# Substitutions in a nanobody against protein-L-isoaspartate O-methyltransferase

Target, protein-L-isoaspartate O-methyltransferase from Spirochaetota: MIDEIKKKEIMESLRERMIKEHLIGRDITDRNVLKAMNEIPRELFIPEKYLIDAYGDHPLPIGHGQTISQPYIVALMTQLAELTGDEKVLEIGCGSGYQAAILSKLASKVYTIERIEALAKRARSTLDSLRISNVEVIHGDGYNGHEKEAPFDAIILTAAPETIPQKLLSQLNNNGRLIAPVGDSIQELVKITRSGNQFHRETITYVRFVPMLKGAINN

Starting nanobody (VHH): QVQLQESGGGLVQPGGSLRLSCAASGLTSNNPSTSWYRQAPGKERELVATTSSETGITQYADSVKGRFTISRDNAKNTVSLQMNSLKPEDTAVYYCNLVEFERFGYSDYWGQGTQVTVSS

The predicted pose of the binder on its target:
Amino acid sequence: MIDEIKKKEIMESLRERMIKEHLIGRDITDRNVLKAMNEIPRELFIPEKYLIDAYGDHPLPIGHGQTISQPYIVALMTQLAELTGDEKVLEIGCGSGYQAAILSKLASKVYTIERIEALAKRARSTLDSLRISNVEVIHGDGYNGHEKEAPFDAIILTAAPETIPQKLLSQLNNNGRLIAPVGDSIQELVKITRSGNQFHRETITYVRFVPMLKGAINN
Amino acid sequence: QVQLQESGGGLVQPGGSLRLSCAASGLTSNNPSTSWYRQAPGKERELVATTSSETGITQYADSVKGRFTISRDNAKNTVSLQMNSLKPEDTAVYYCNLVEFERFGYSDYWGQGTQVTVSS
């Protein structure tokens, strides 16, 4: 039987297991990423009914047909962005706000775009409850990026376009990194690094994210 | 295809006990989470208890803590809910819910429900 104090202790234990077995046990080596993953309580970003599954090695539903990504994939995408603390970062697909919260520990400023208004509001509320002040949640169409605040040192897509939108690539700073799943039925996680007018693409692994859809949805 | 079969519902007097069972077939993973929900007439469906096959951790609604116990038999893919000290307000249709986690997603399955009636 779990009370609130015991629940907190259990969540901390499961988080430590996630770090050791699912991150360090694989290829997550960036100490700042590991520290951020240990500091951010993932259980606050999911529906209460999935609480005991919060730190499992898999995605979880968060409503509206969306998911919170597998912890390993969150850590891997964050590590691939090569953040040092001074970066301006754009995320497409805020979802629960978990990826944005992790990024907030590693970058100067995070802008995150969510097309589903209910999710955007919920993510803002969760981030506020954690006193995270360097994340701006924007209800909008992710295909447009956020030109007003461009360029970005890193862009992270947590939904898969069939092809990388040119508008997002044009919003990368020099030496900036775009990390994204790309494809439809078979998706690859790719890292694109801008060098002047050239873009260098590296395929990292196979993944499966929700599709990146155009437009924004109220409610 | 996963199928869930609930059993063990019925009519019982206040203070009595019932044991609900949920047997799962067709599972493709060995790490599902299984929950019991209930829905009383005119009310929304509510979580009663949850257990994870991966961790063995359990969670209970405040209204049933100390009276209900969820347990799992991994060999039989069966999850049970022991309901003691039953009250009229426990009257509801009880549903088994199973979530099967996969590398890229999840699948959510529901049983047909079993009626529990607590009445003098």
């Amino acid at each position: 039987m779990i009370d609130e104090i015991k629940k907190k202790e259990i969540m901390e234990s499961l988080r430590e297991r996630m770090i050791k077995e699912h991150l360090i046990g694989r290829d997550i080596t960036d100490r700042n990423v590991l520290k951020a993953m240990n500091e951010i309580p993932r259980e606050l970003f999911i529906p209460e009914k999935y609480l005991i599954d919060a730190y499992g090695d898999h995605p979880l539903p968060i409503g509206h047909g969306q998911t919170i990504s597998q912890p390993y994939i969150v850590a891997l995408m964050t590590q691939l962005a090569e953040l040092t603390g001074d970066e301006k970062v754009l995320e497409i697909g805020c979802g629960s706000g978990y990826q944005a919260a992790i990024l907030s520990k590693l970058a100067s400023k995070v802008y995150t775009i969510e097309r589903i208004e209910a999710l955007a509001k919920r993510a803002r509320s969760t981030l506020d409850s954690l006193r995270i002040s360097n994340v701006e949640v924007i209800h909008g169409d992710g295909y447009n990026g956020h030109e007003k605040e461009a360029p970005f040192d890193a862009i992270i897509l947590t939904a898969a376009p069939e092809t990388i939108p040119q508008k997002l690539l044009s919003q990368l700073n020099n030496n900036g990194r775009l990390i994204a799943p790309v494809g439809d039925s078979i998706q690859e996680l790719v890292k694109i690094t801008r060098s002047g007018n050239q873009f260098h693409r590296e395929t990292i692994t196979y993944v499966r994210f929700v599709p990146m859809l155009k437009g924004a949805i109220n409610n | 295809q996963v199928q869930l079969q609930e059993s063990g519902g019925g009519l019982v007097q206040p203070g009595g006990s019932l044991r609900l069972s949920c047997a799962a077939s067709g599972l493709t993973s060995n790490n599902p989470s299984t929950s019991w929900y209930r829905q009383a007439p005119g009310k929304e469906r509510e979580l009663v208890a949850t257990t994870s096959s991966e961790t063995g951790i359990t969670q209970y609604a405040d209204s049933v803590k100390g009276r209900f116990t969820i347990s799992r038999d991994n060999a039989k893919n069966t999850v049970s809910l022991q309901m003691n000290s039953l009250k009229p307000e426990d009257t509801a249709v009880y549903y088994c819910n199973l979530v099967e986690f996969e590398r890229f997603g999840y699948s959510d399955y529901w049983g047909q429900g079993t009626q529990v009636t607590v009445s003098s």

The site is built mostly from target loops between Glu48 and Pro59, where hydrophobic Ile52 sits beside acidic Asp53. Strand residues Leu60, Pro61 and Thr67 extend the surface, along with loop residues such as Arg26 and Arg208, and a helical stretch supplies Asp3, Ile10, Leu14 and Arg17. Numbering is sequential along each chain and follows no antibody scheme.

All structures and binding outcomes here come from computation, and none has been measured. Each mutant is compared with its parent, the best design up to that point.

## E54S

Glu54, in the binder's CDR2, only grazes target Arg17 and Gly56. Replacing it with serine is predicted to diminish binding, so the starting design remains the parent. The mutant cannot be placed reliably on the target. Losing a negative charge near Arg17 may contribute, but there is no dependable structure to check that against.

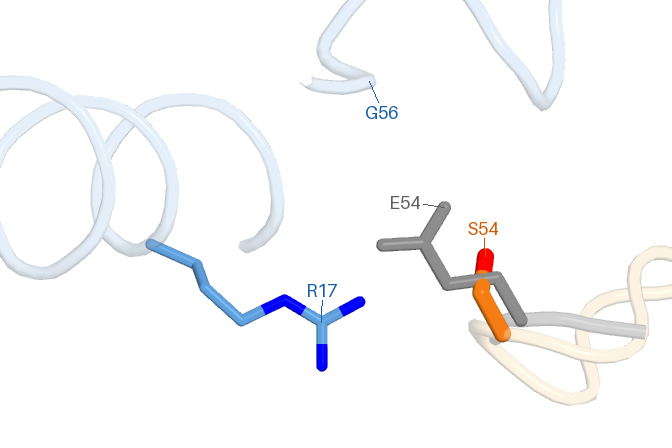
E54S beside target Arg17 and Gly56, with the old side chain in gray, the new one in orange and target residues in blue. Throughout, dashed lines are the polar contacts of just the one model drawn; the text counts only contacts that most of the models share.

## E102T

In CDR3, binder Glu102 makes marginal contact with target His58 and Pro59. With threonine here the modelled interaction gets stronger, and E102T is carried forward. Thr102 brushes the same residues just as lightly, so the contacts do not explain the gain.

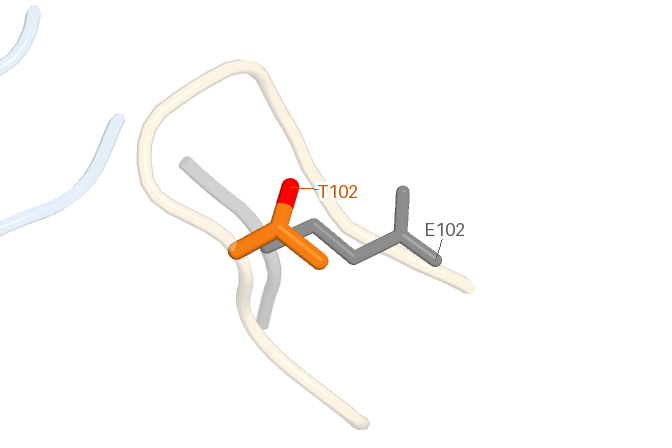
E102T, with no target residue near enough to be drawn.

## S33R/F104N

Binder Ser33, in CDR1, hydrogen-bonds to target Asp53, while Phe104, in CDR3, rests against target Val207 and Arg208. The double substitution is disfavored by the calculation and is dropped.

No trustworthy arrangement of the complex emerges. Arginine might seem a natural partner for an aspartate, but it may be too long for a place where serine already reaches. Since the phenyl ring at 104 disappears at the same time, neither change can be blamed alone.

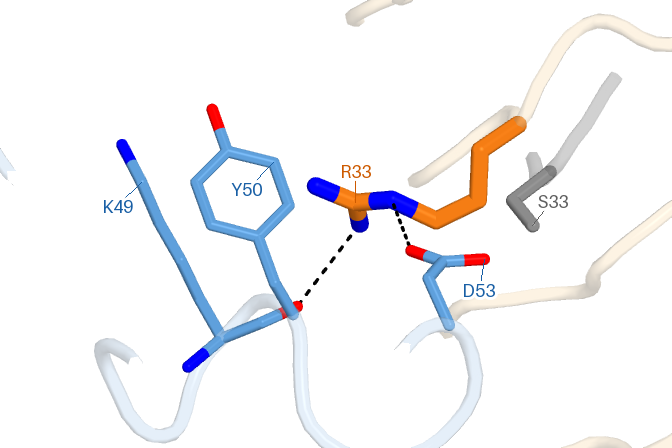
The S33R substitution with target Lys49, Tyr50 and Asp53.

## F101W

Phe101 of the binder's CDR3 lies against target Asp53, His58 and Leu60. Predicted affinity is higher with tryptophan, and this mutant becomes the parent.

Trp101 keeps those partners and also reaches target Tyr50 and Pro61, so the larger indole probably covers this surface more fully. Elsewhere, binder Ile57 loses its packing against target Ile10, and a close approach of like charges between binder Asp62 and target Asp3 goes away.

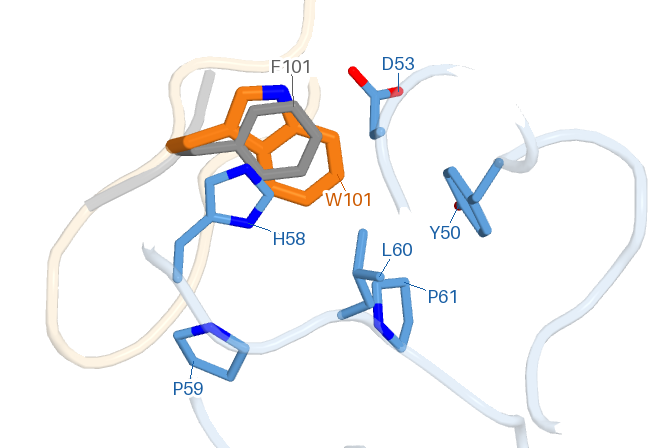
F101W among target Tyr50, Asp53, His58, Pro59, Leu60 and Pro61.

## G105L

Binder Gly105, in CDR3, is just within reach of target Pro59. Leucine at this position is predicted to impair binding, and glycine stays. Leu105 does pack against target Arg208, but a new contact need not be a net gain. Its bulk may be awkward for a stretch of loop better suited to a small residue.

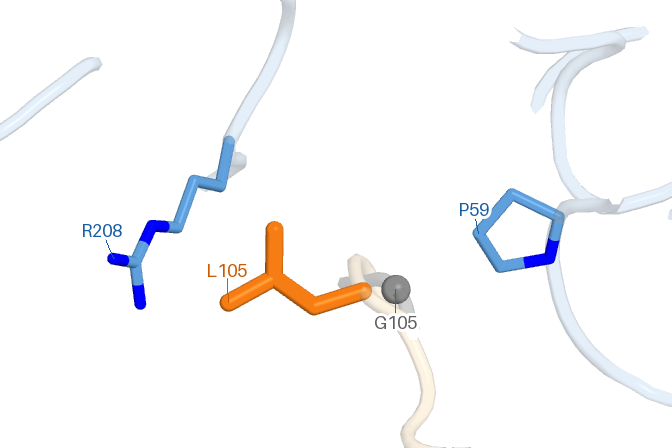
G105L with target Pro59 and Arg208.

## D108E

Asp108, late in the binder's CDR3, has no persistent contact with the target. Lengthening it to glutamate leaves predicted affinity about the same, and the parent is retained. Glu108 skims target Tyr50, and binder Ile57 regains target Ile10, but neither contact seems to count for much here.

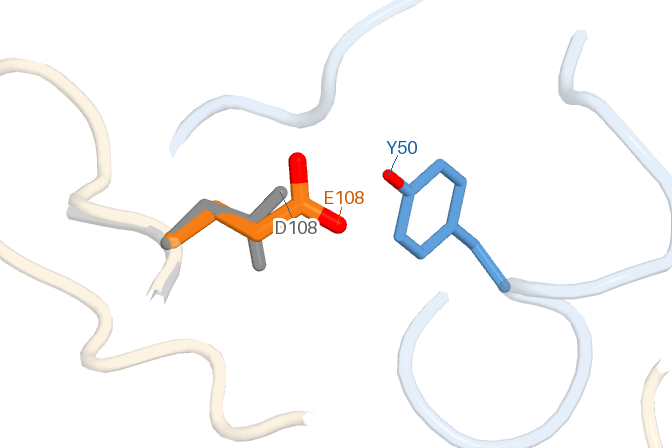
D108E near target Tyr50.

## S52W

In this parent, Ser52 of the binder's CDR2 lightly touches target Ile52 and Asp53. With tryptophan the modelled interaction gets far weaker, and the substitution is discarded. The calculation finds no convincing way to seat the mutant. The likeliest reading is steric: the serine already lies next to the target loop, probably leaving no room for an indole.

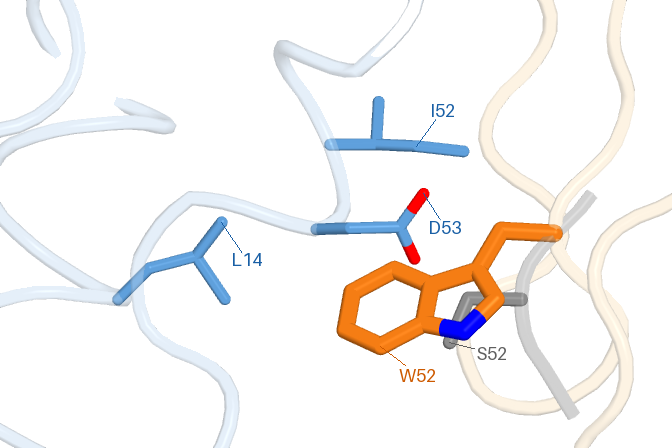
S52W with target Leu14, Ile52 and Asp53.

## E54I

In the current parent's model, binder Glu54 packs against target Arg17 and forms a salt bridge with it. Predicted affinity is lower with isoleucine, so glutamate is kept.

Ile54 cannot form the bridge and makes only glancing contact with Arg17. Serine and isoleucine differ greatly in size and polarity, yet both are disfavored, which suggests that removing this charge has a cost when nothing else changes.

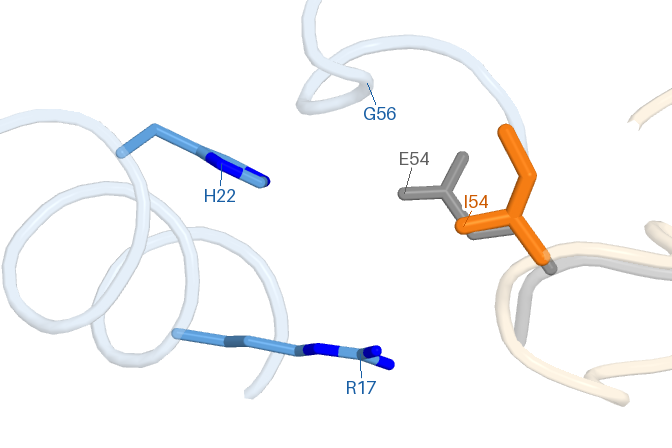
E54I with target Arg17, His22 and Gly56.

## F104E/G105S

These neighbors sit in the binder's CDR3, where Phe104 leans on target Val207 and Arg208 and Gly105 grazes target Pro59. Together the substitutions are predicted to boost binding, and both pass into the parent.

Glu104 keeps the packing against Arg208 but gives up Val207, while Ser105 brushes target His58, Pro59 and Arg208. Binder Arg103 gains a salt bridge to target Asp57, although it also comes near the like charge of target Arg26, and binder Ile57 again meets target Ile10. An acidic residue may suit the surroundings of Arg208, though no salt bridge to it appears. The gain could reflect a resettling of the loop and cannot be assigned to either substitution.

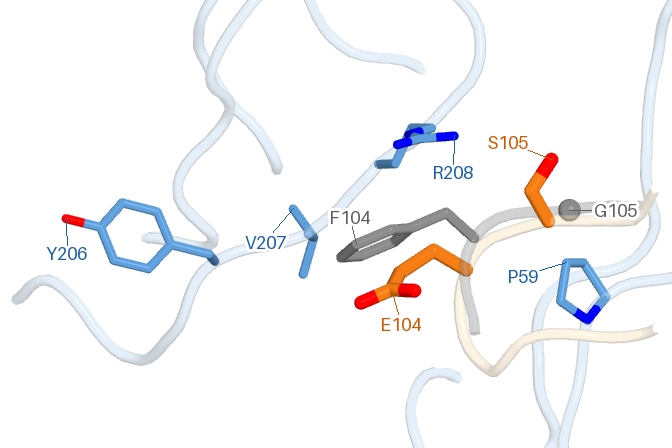
F104E/G105S with target Pro59, Tyr206, Val207 and Arg208.

## I57L/W101R

Binder Ile57, in CDR2, sits on a hydrophobic patch formed by target Ile10, Leu14 and Ile52. In CDR3, Trp101 covers target Tyr50, Asp53, His58 and Leu60. Changing both is strongly disfavored by the calculation, and the parent stands.

The mutant has no reliable bound geometry. Exchanging a broad aromatic ring for a flexible, charged side chain is the more drastic change chemically, but this mutant alone cannot separate the two.

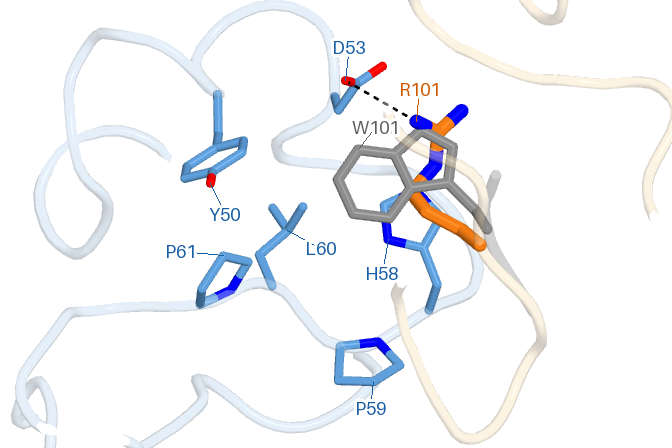
The W101R substitution amid target Tyr50, Asp53, His58, Pro59, Leu60 and Pro61.

## I57L

Here binder Ile57, packed against target Ile10, Leu14 and Ile52, changes by itself. Leucine is predicted to improve binding and is carried forward, which points to W101R as the damaging part of the preceding pair.

Leu57 touches the same patch, but its neighbors adjust. Binder Ser52 now packs against target Ile52, and binder Gln59 trades its contact with Ile52 for a hydrogen bond to the backbone of target Glu48. Moving the side-chain branch away from the backbone may let CDR2 settle more comfortably.

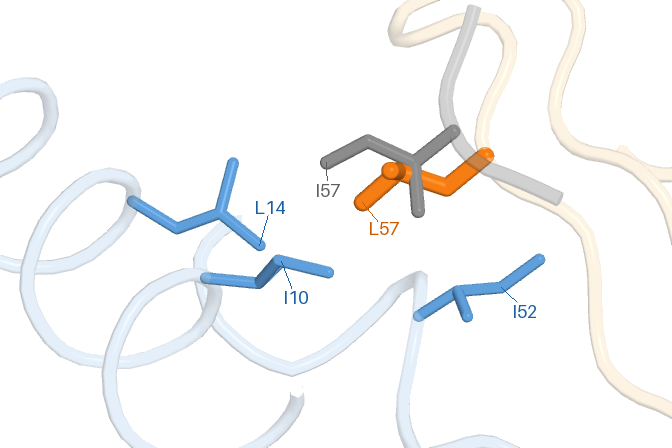
I57L against target Ile10, Leu14 and Ile52.

## P32I/E54G/T55S

Binder Pro32, in CDR1, has no lasting target contact. In CDR2, Glu54 now only skims target Arg17, and Thr55 lightly touches target Leu14, Arg17 and Ile52. The triple mutant is favored by the calculation and becomes the parent.

Neither Ile32 nor Gly54 holds a steady contact, but Ser55 hydrogen-bonds to the backbone of target Ile52. Binder Ser52 gains a hydrogen bond to target Asp53 and framework Lys65 a salt bridge to target Asp3, while binder Gln59 loses its bond to target Glu48.

Glycine's flexibility and the smaller serine may let CDR2 fit closely enough to offset the lost charge at 54. That remains an inference, since none of these substitutions is tested alone.

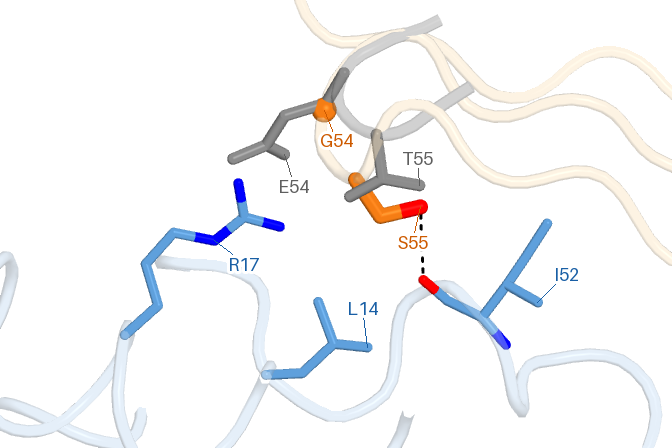
T55S and E54G with target Leu14, Arg17 and Ile52.

## L57V

In the new parent, binder Leu57 packs only against target Ile52. The modelled interaction gets weaker with valine, so leucine stays.

Val57 nevertheless contacts target Ile10, Leu14 and Ile52. The backbone of binder Gly54 also hydrogen-bonds to target Arg17, and binder Ser55 and Glu104 pack against target Leu14 and Arg208, respectively, while framework Leu47 loses target Lys49. These contacts do not readily explain the result. Valine and isoleucine are both β-branched and both fare worse than leucine, so shape may be what matters.

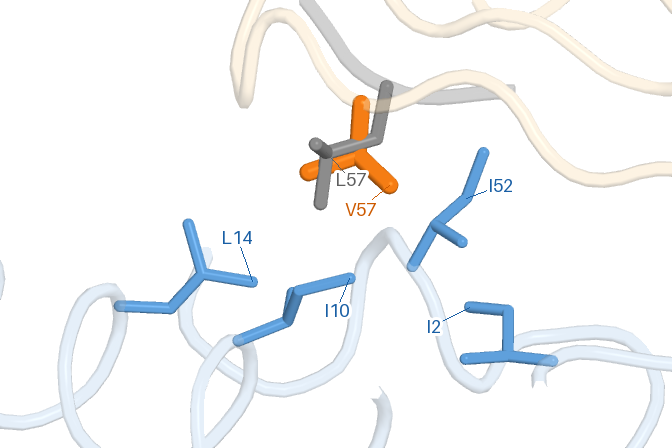
L57V with target Ile2, Ile10, Leu14 and Ile52.

## I32N

Binder Ile32, in CDR1, makes no sustained contact with the target. Asparagine leaves predicted binding essentially unchanged and is not adopted. Asn32 is equally unengaged, although the salt bridge from binder Lys65 to target Asp3 is lost. Tolerance of both a hydrophobic and a polar side chain suggests that position 32 contributes little directly.

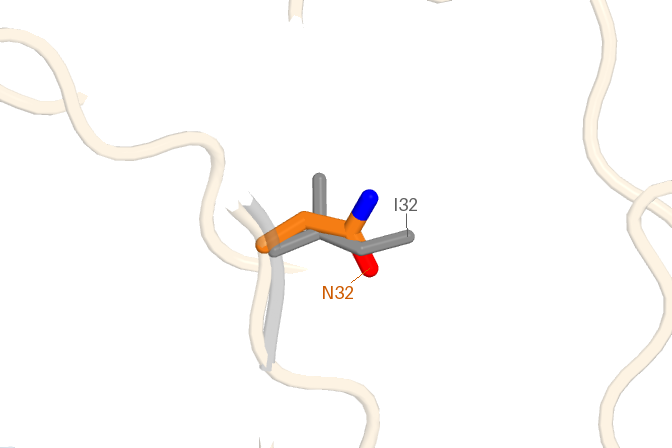
I32N, with no target residue close enough to show.

## S33D

The hydroxyl side chain of binder Ser33 sits beside target Asp53, and the two residues share a hydrogen bond. Predicted affinity is far lower with aspartate, and serine is retained. Asp33 puts a carboxylate next to that of Asp53, so a favorable bond most likely gives way to repulsion. Because this substitution comes alone, it shows that the prediction is sensitive to position 33 itself.

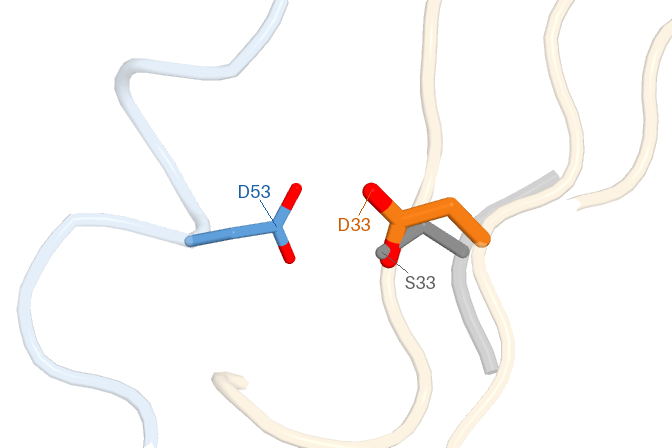
S33D next to target Asp53.

## Y106W

Tyr106, in the binder's CDR3, rests on target Pro61 and Thr67. The calculation has no clear preference between it and tryptophan, so the parent keeps tyrosine.

Trp106 holds those contacts and adds target Pro59 and Leu60. Hydrogen bonds appear between the binder's Gly54 backbone and target Arg17, and between binder Gln59 and the target's Glu48 backbone, while binder Lys65 loses its bridge to target Asp3. The changes may cancel, or tyrosine may already supply the useful packing.

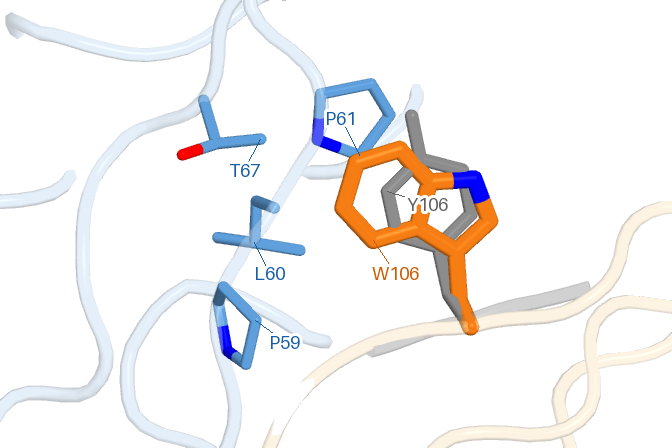
Y106W with target Pro59, Leu60, Pro61 and Thr67.

## Q59L/W101R

Binder Gln59, in CDR2, lies against target Ile52, and Trp101 spans target Tyr50, Asp53, His58, Leu60 and Pro61. This pair is predicted to diminish binding sharply and is not kept.

Leu59 retains Ile52 and adds target Ile2. Arg101 packs against Asp53 and His58, with a salt bridge to the first and a hydrogen bond to the second, but abandons Tyr50, Leu60 and Pro61. Binder Asp108 gains a salt bridge to target Lys49 and a hydrogen bond to Tyr50, and binder Asp62 meets target Met1. Framework Leu47 and Lys65 lose their contacts with target Lys49 and Asp3.

Both mutants containing W101R fare very poorly, suggesting that new polar bonds cannot replace the indole's broad packing. Q59L may share the blame here.

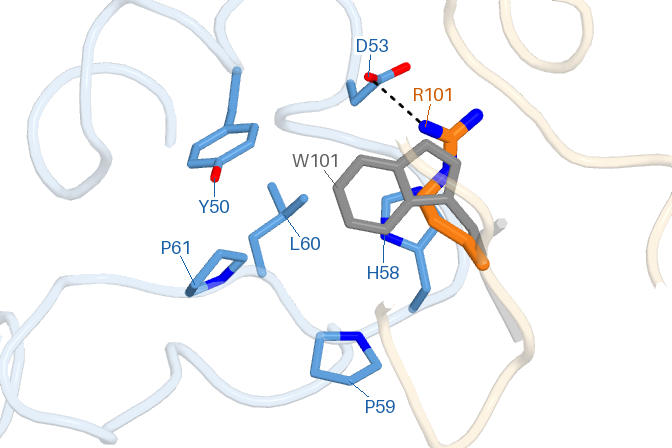
The W101R substitution with target Tyr50, Asp53, His58, Pro59, Leu60 and Pro61.

## The best design: P32I/E54G/T55S/I57L/F101W/E102T/F104E/G105S

Final sequence: QVQLQESGGGLVQPGGSLRLSCAASGLTSNNISTSWYRQAPGKERELVATTSSGSGLTQYADSVKGRFTISRDNAKNTVSLQMNSLKPEDTAVYYCNLVEWTRESYSDYWGQGTQVTVSS

This design is predicted to bind far better than the starting nanobody, and its interface is modelled with confidence.

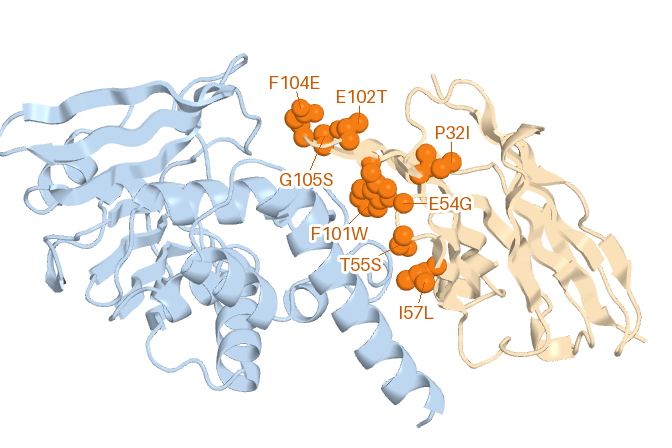
The final complex, with the target in pale blue, the binder in pale orange and side chains that differ from the start as orange spheres.

## What this target wants from a binder

The predictions favor a close fit around target Ile52 and Asp53. Binder Thr50, Ser52, Leu57 and Gln59 pack around Ile52, with leucine preferred to β-branched residues at 57. Small hydroxyl-bearing residues supply the hydrogen bonds: Ser33 and Ser52 to Asp53, and Ser55 to the Ile52 backbone.

In CDR3, the calculation favors a large aromatic at 101, with tryptophan covering target Tyr50, Asp53, His58, Leu60 and Pro61. Tyrosine and tryptophan serve about equally at 106, and threonine is preferred to glutamate at 102 for reasons that remain unclear. Glu104 with Ser105 is supported only as a pair, and Gly54 with Ser55 only as part of a combined change. Binder Leu47, Lys65 and Arg103 round out the interface at target Lys49, Asp3 and Asp57, respectively.

The predictions argue most strongly against an acid at binder position 33, a bulky ring at 52 and arginine at 101. They also disfavor leucine at 105 and a lone change of Glu54 to serine or isoleucine. Extra contacts are a poor guide by themselves: what the models favor is small side chains close to the target loop and a broad ring where there is surface to cover.